# Substitutions in a minibinder against ArsR

The target was the archaeal arsenical resistance operon repressor ArsR.

Target sequence: MTVIPCSYDISSERLERVRELSRGDFKDVISIFKVLSDSTRLKILRMLEGDSLCVCVFVEVLGCRYSALSYHLKLLKEVGLIDCRREGNFLIYCLTGRGREVLKRIDEIEDLM

Starting binder sequence: GRLRIEEVKTPEDMADFVLEFAHEEGKVERAIQMLQSLRDGKITFDRFLDFLEDDDEDMQRAIQLLRQNRDDFLDWLRENF

This is the structural model for those sequences.
């Protein structure tokens, strides 16, 4: 029947609301958190907060291999936090609207600490 | 540290060798675009190798490694680039 003992008073209406809260699909937000769980990717997002940047700036500032940088940028783009455009001979990366909102939430989390 | 040809073992090393070589020639952005196009199937593997052609002995060796490891390199590129 139920593992809830009779001595614990909860209405069937309250219990059903609790069950509904448990039915969420967190797939998309988990994908974002997995991508954000990296120091270099957070640094990339911070660097873009001020302005869009070419790939060369990331290599100069972060000092990582090109292959590693490409992977970081790919992951950030796949979850919709950054976007890429061509400007002449340069590949220019910028924050998306989602990327700016996510950074705002990261700032709020850091303020709690 | 710049990657030396003797250190090139993996598809990741091959990509980095190509990109570091392109960087020294002031063309790394173009090389990245070529790799992205190869990843996306917008150019053929042979077209990509034509882009790399150079008189440099180390680059000629890198092209040989790419030919020898074509499928592994393309698989790596689609997953990691």
């Amino acid at each position: 029947m139920t593992v809830i003992p009779c001595s614990y008073d909860i209405s069937s209406e309250r219990l059903e609301r609790v069950r509904e809260l448990s039915r969420g699909d967190f797939k998309d937000v988990i994908s974002i958190f997995k991508v954000l769980s990296d120091s270099t990717r957070l640094k990339i997002l911070r660097m873009l907060e001020g302005d869009s940047l070419c790939v060369c700036v990331f290599v100069e500032v972060l000092g990582c291999r090109y292959s590693a940088l490409s992977y970081h940028l790919k992951l950030l783009k796949e979850v919709g936090l950054i976007d890429c455009r061509r400007e002449g001979n340069f590949l220019i990366y910028c924050l998306t609207g989602r990327g700016r909102e996510v950074l705002k939430r990261i700032d709020e989390i850091e303020d709690l600490m | 540290g710049r990657l030396r040809i003797e250190e090139v073992k993996t598809p990741e090393d091959m990509a980095d060798f190509v990109l570091e070589f392109a960087h020294e020639e002031g063309k790394v952005e173009r090389a990245i675009q070529m790799l992205q196009s190869l990843r996306d199937g917008k150019i053929t593997f042979d077209r990509f190798l034509d882009f790399l052609e150079d008189d440099d002995e180390d680059m000629q060796r890198a092209i040989q490694l790419l030919r020898q490891n074509r499928d592994d390199f393309l698989d790596w590129l689609r997953e990691n680039f």

All structures and outcomes here were computed by a structure prediction model rather than measured, and real binding may differ.

## Round 1: Leu19Met

Leu19, in the binder's first helix, rested against target Tyr66. With methionine there, predicted affinity fell, and the starting sequence remained the working design. Met19 still met Tyr66, and binder Gln33 gained a hydrogen bond to target Arg86, so the contacts did not explain the loss.

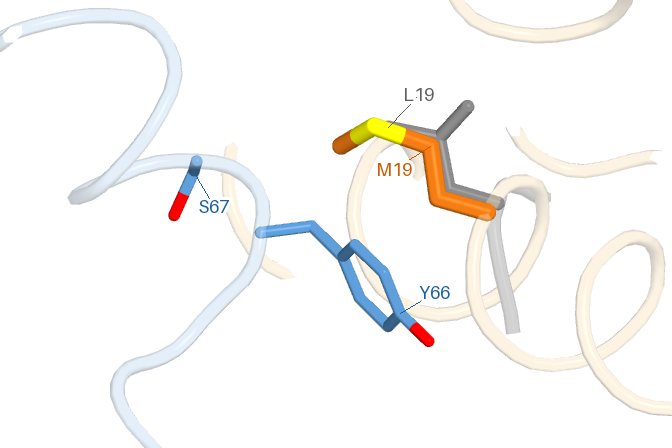
Leu19Met beside target Tyr66 and Ser67, with the old side chain gray, the new one orange and target residues blue. Here and below, any dashes link polar atoms that lie close in one sampled model; the text goes by what most predictions agree on, which may be fewer bonds.

## Round 2: Glu29Trp

Binder Glu29, in helix 2, touched target Asn89 and Phe90 and hydrogen-bonded to the backbone of Leu91. The tryptophan variant was far less likely to bind, by the model, and was dropped. It could not be placed reliably on the target. The bulky indole probably fitted poorly and could not replace the carboxylate as a hydrogen-bond acceptor.

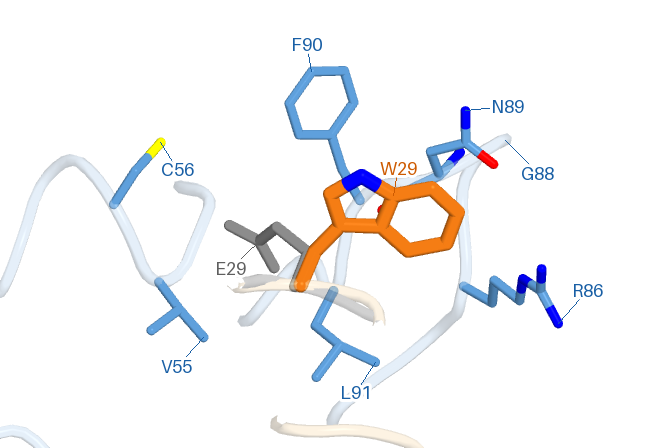
Glu29Trp laid onto the earlier design's pose, near target Val55, Cys56, Asn89, Phe90 and Leu91.

## Round 3: Phe81Ser

The binder's last residue, Phe81, lay against target Ser70 and hydrogen-bonded to it through its own backbone. Predicted affinity decreased sharply with serine, so phenylalanine stayed. The model found no dependable arrangement for the complex. Since serine offers the same backbone, the missing ring was the likely cause.

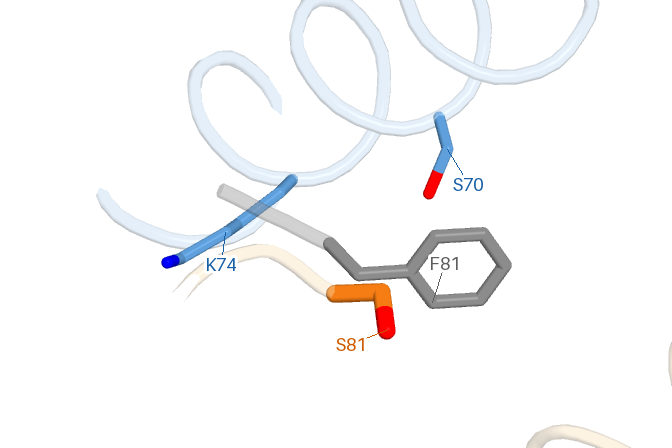
Phe81Ser with target Ser70 and Lys74.

## Round 4: Gln33Met

Gln33, in binder helix 2, contacted the target strand residues Arg86 and Leu91. Predicted affinity rose with methionine, which entered the working design. Met33 kept both partners, and its nonpolar chain plausibly suited leucine and the hydrocarbon stem of arginine better than an amide had.

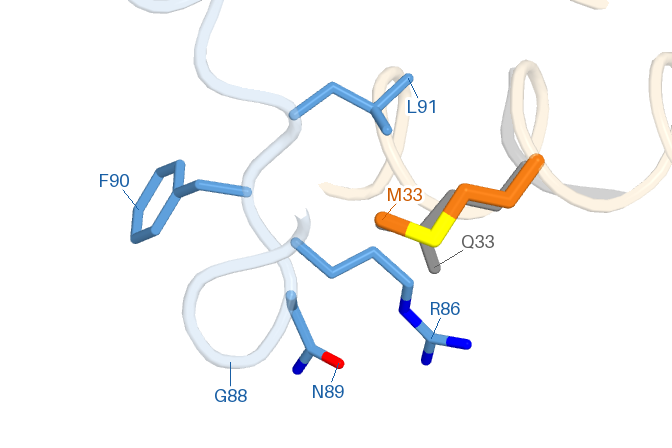
Gln33Met among target Arg86, Asn89, Phe90 and Leu91.

## Round 5: Glu12Ala

In helix 1, binder Glu12 touched target Arg65 and Ser67 and hydrogen-bonded to the latter. Alanine left predicted affinity about level and was not adopted. Ala12 only grazed Ser67, suggesting that the glutamate's interactions added little.

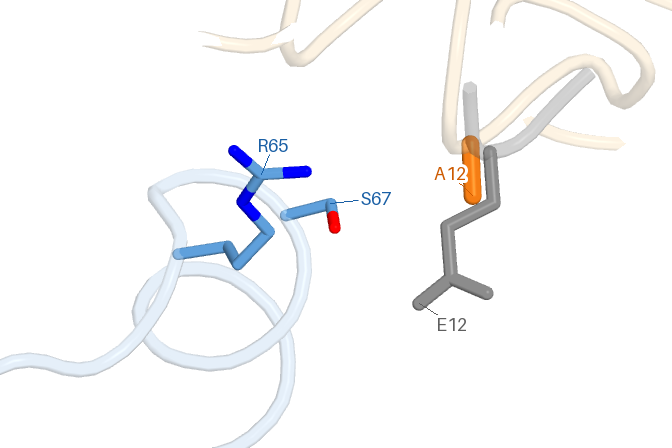
Glu12Ala next to target Arg65 and Ser67.

## Round 6: His23Met

Binder His23, in helix 1, leaned on target Tyr66 and formed a hydrogen bond with it. Methionine was far inferior by the score, and histidine was retained. Met23 preserved the packing but lost the bond, while binder Arg78 gained a backbone hydrogen bond to target Lys74. Tyr66 appeared to need a polar partner here, which a thioether supplies poorly.

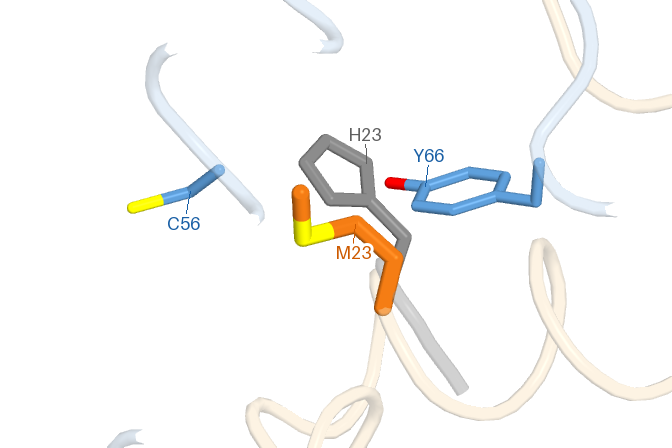
His23Met with target Cys56 and Tyr66.

## Round 7: Val28Phe

Val28, in binder helix 2, also touched target Tyr66. Predicted affinity fell steeply with phenylalanine, and the substitution was discarded.

The ring reached target Val55 as well as Tyr66, but the binder shifted. Its Glu12 and Asp16 lost their packing against target Ser67, and its Glu29 lost the bond to the target Leu91 backbone. Binder Glu12 gained a salt bridge to target Arg65, while binder Arg39 approached the similarly charged target Lys74. The ring probably needed more room than the original arrangement allowed.

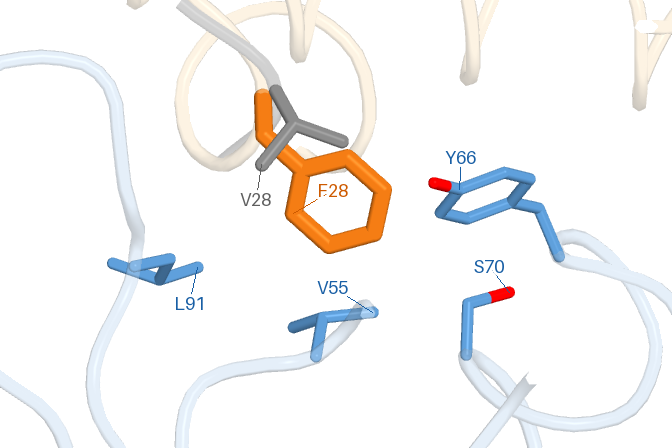
Val28Phe, with the old binder laid onto the new pose, near target Val55, Tyr66, Ser70 and Leu91.

## Round 8: Ser37Asp

Binder Ser37, in helix 2, had no consistent contact with the target. With aspartate, predicted affinity increased, and the substitution joined Met33 in the working design. Asp37 formed a salt bridge with target Arg86, which also gained hydrogen bonds with binder Gln36 and the Met33 backbone. Binder Glu29 added a bond to the target Cys56 backbone. The negative charge may have held the flexible arginine where other groups could reach it.

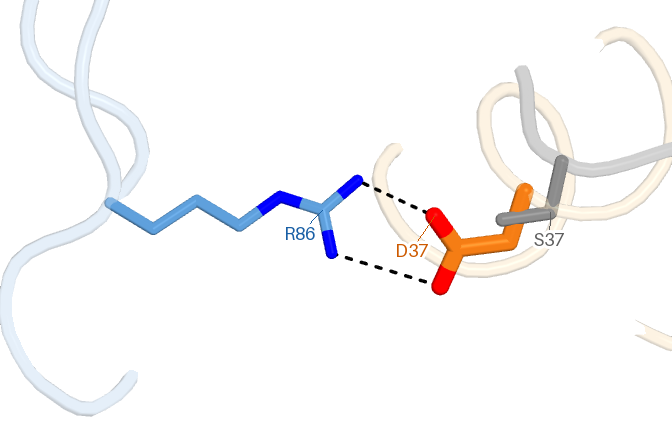
Ser37Asp and target Arg86.

## Round 9: Glu12Asp

Binder Glu12 still lay against target Ser67 and hydrogen-bonded to it. Shortening it to aspartate made little difference to predicted affinity, so glutamate stayed. Asp12 made only faint contact with target Arg65 and Ser67, again implying that the bond was dispensable.

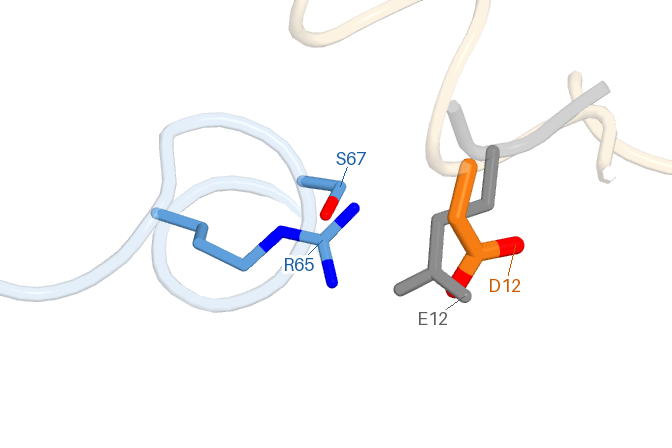
Glu12Asp beside target Arg65 and Ser67.

## Round 10: Arg78Glu

Arg78, in binder helix 4, just brushed target Lys74. The charge-reversed variant was about as likely to bind, by the model, and was not kept. Glu78 was equally marginal, presumably too loosely associated with the lysine to benefit from its opposite charge.

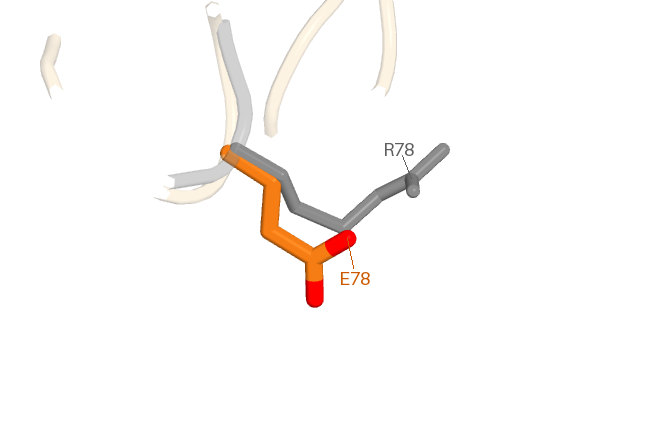
Arg78Glu, with no target residue close enough to be drawn.

## Round 11: Asp13Leu

Binder Asp13, in helix 1, formed a salt bridge with target Arg65. Predicted affinity held steady with leucine, and the working design was unchanged. Leu13 scarcely reached Arg65. The lost bridge may have been redundant, because binder Asp16 paired with the same arginine.

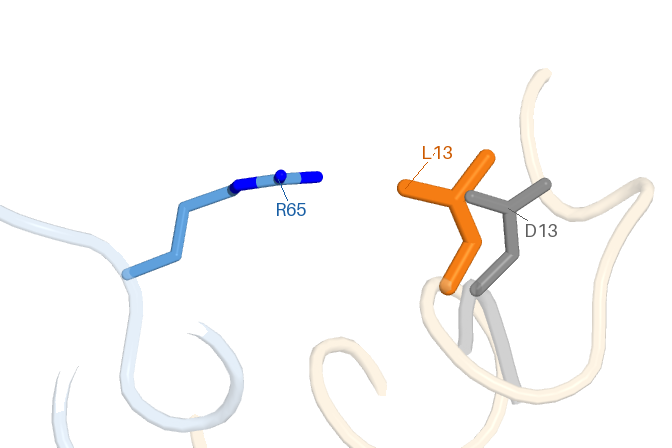
Asp13Leu near target Arg65.

## Round 12: Met33Tyr

Binder Met33 now contacted target Arg86, Asn89, Phe90 and Leu91, with its backbone hydrogen-bonded to Arg86. Tyrosine was inferior by the score, so methionine remained.

Tyr33 touched Arg86 and Leu91 and bonded to the target backbone at Gly88 and Phe90, but gave up the Arg86 bond and the other packing. Binder Glu29 gained contact with target Leu91 while losing its bond to Cys56. A flexible chain seemed to fit this surface better than a rigid ring.

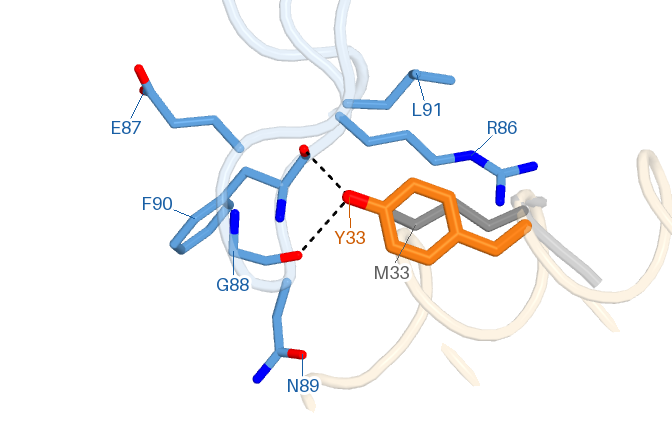
Met33Tyr along the target segment from Arg86 to Leu91.

## Round 13: Glu29Phe

In the working design, binder Glu29 hydrogen-bonded to the target backbone at Cys56 and Leu91 and touched Phe90. Phenylalanine brought a large decrease in predicted affinity and was rejected. The ring contacted target Cys54, Val55, Cys56, Asn89 and Phe90 but made neither bond. Binder His23 also lost its packing against target Tyr66, and binder Gln36 its bond to target Arg86. Broader contact apparently could not replace the polar anchoring.

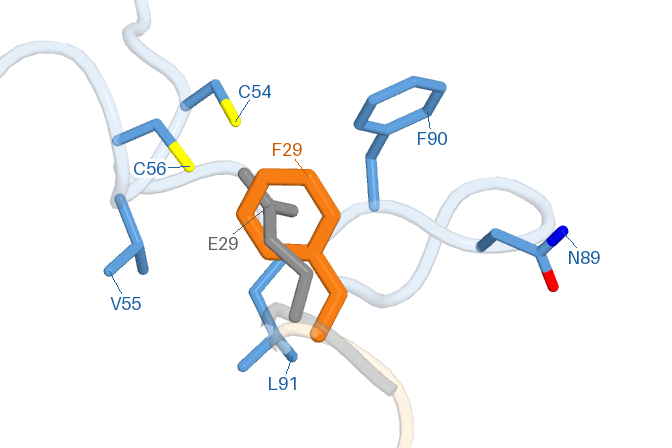
Glu29Phe amid target Cys54 to Cys56 and Asn89 to Leu91.

## Round 14: Glu29Met

The same binder glutamate, bridging the target backbone at Cys56 and Leu91, was changed to methionine. Predicted affinity fell, and Glu29 was retained. Met29 lay against target Cys54, Val55, Cys56 and Phe90 without either hydrogen bond. All three replacements pointed to a need for the carboxylate, with methionine perhaps costing less than the rings because it could bend to fit.

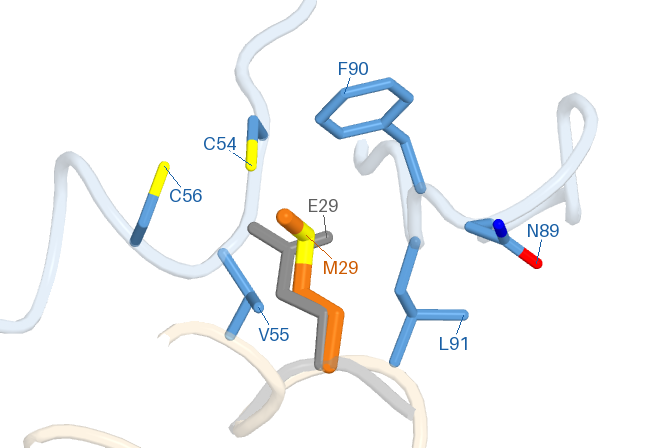
Glu29Met with target Cys54 to Cys56 and Asn89 to Leu91.

## Round 15: Ile32Phe

Ile32, in binder helix 2, sat against target Val55 and Tyr66. Phenylalanine made the design more likely to bind, by the model, and was carried forward.

Phe32 contacted target Val55 and Ser70. Binder Glu12, His23 and Glu29 gained packing against target Arg65, Val59 and Cys56, respectively, although binder Met33 lost contact with target Phe90 and binder Gln36 lost its bond to target Arg86. The ring probably filled available space and improved the fit across both helices.

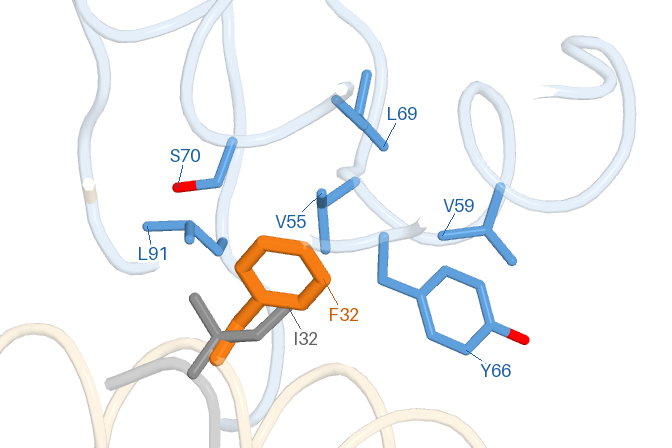
Ile32Phe among target Val55, Val59, Tyr66, Leu69, Ser70 and Leu91.

## Round 16: Leu3Met

Leu3, in a loop near the binder's N-terminus, made no lasting target contact. Methionine was roughly equal by the score and was left out. Met3 only skimmed target Arg65, and was likely too peripheral to matter.

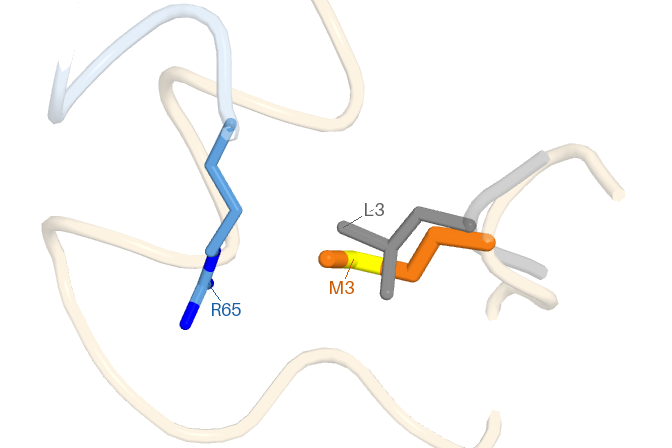
Leu3Met near target Arg65.

## Round 17: Glu25Arg

Binder Glu25, in helix 1, had no regular partner on the target. Predicted affinity hardly moved with arginine, and the working design stood. Arg25 found no partner either, which probably explained the indifference to charge, although binder Phe32 picked up contact with target Tyr66.

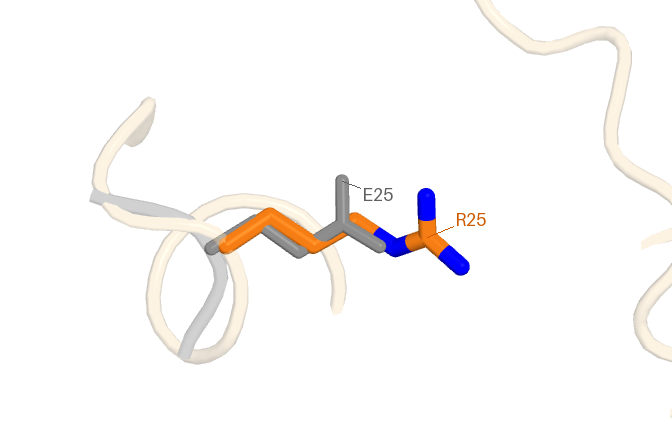
Glu25Arg, with no target residue near enough to be shown.

## The final design and what the target favored

The best design carried Ile32Phe/Gln33Met/Ser37Asp, all in helix 2, and its predicted affinity was far above that of the start.

Final binder sequence: GRLRIEEVKTPEDMADFVLEFAHEEGKVERAFMMLQDLRDGKITFDRFLDFLEDDDEDMQRAIQLLRQNRDDFLDWLRENF

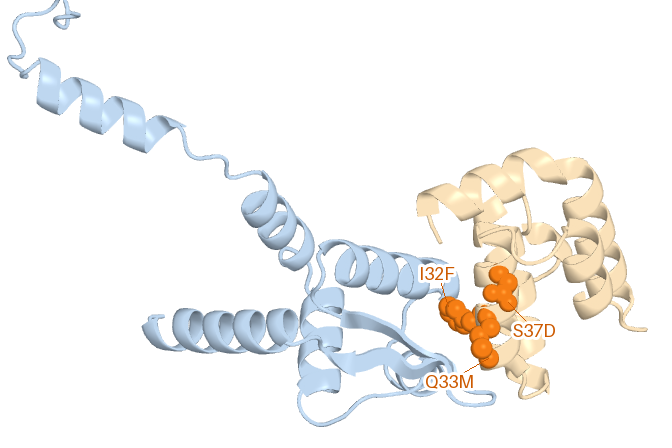
The whole final complex, with the target pale blue, the binder pale orange and the Ile32Phe/Gln33Met/Ser37Asp side chains as orange spheres.

On binder helix 2, the predictions favored glutamate at 29, which in the final design hydrogen-bonded to the target backbone at Val55, Cys56 and Leu91. They also favored an aromatic ring at 32 against target Val55 and Ser70, a flexible nonpolar chain at 33 over target Arg86 and Leu91, and an acid at 37 to pair with that arginine.

Around target Tyr66, the model preferred leucine at binder position 19, a hydrogen-bonding histidine at 23 and a compact valine at 28. It also preferred to keep the binder's terminal phenylalanine against target Ser70. Binder Asp16 engaged target Arg65, Tyr66 and Ser67, and binder Trp76 touched Ser67, but neither was varied, so their importance remained untested.

The substitutions tried at binder positions 3, 12, 13, 25 and 78 mattered little. By the predictions, the changes to avoid were aromatic rings at 28, 29 or 33, methionine at 19, loss of the ring at 81, and trading the hydrogen bonds at 23 or 29 for nonpolar contact alone.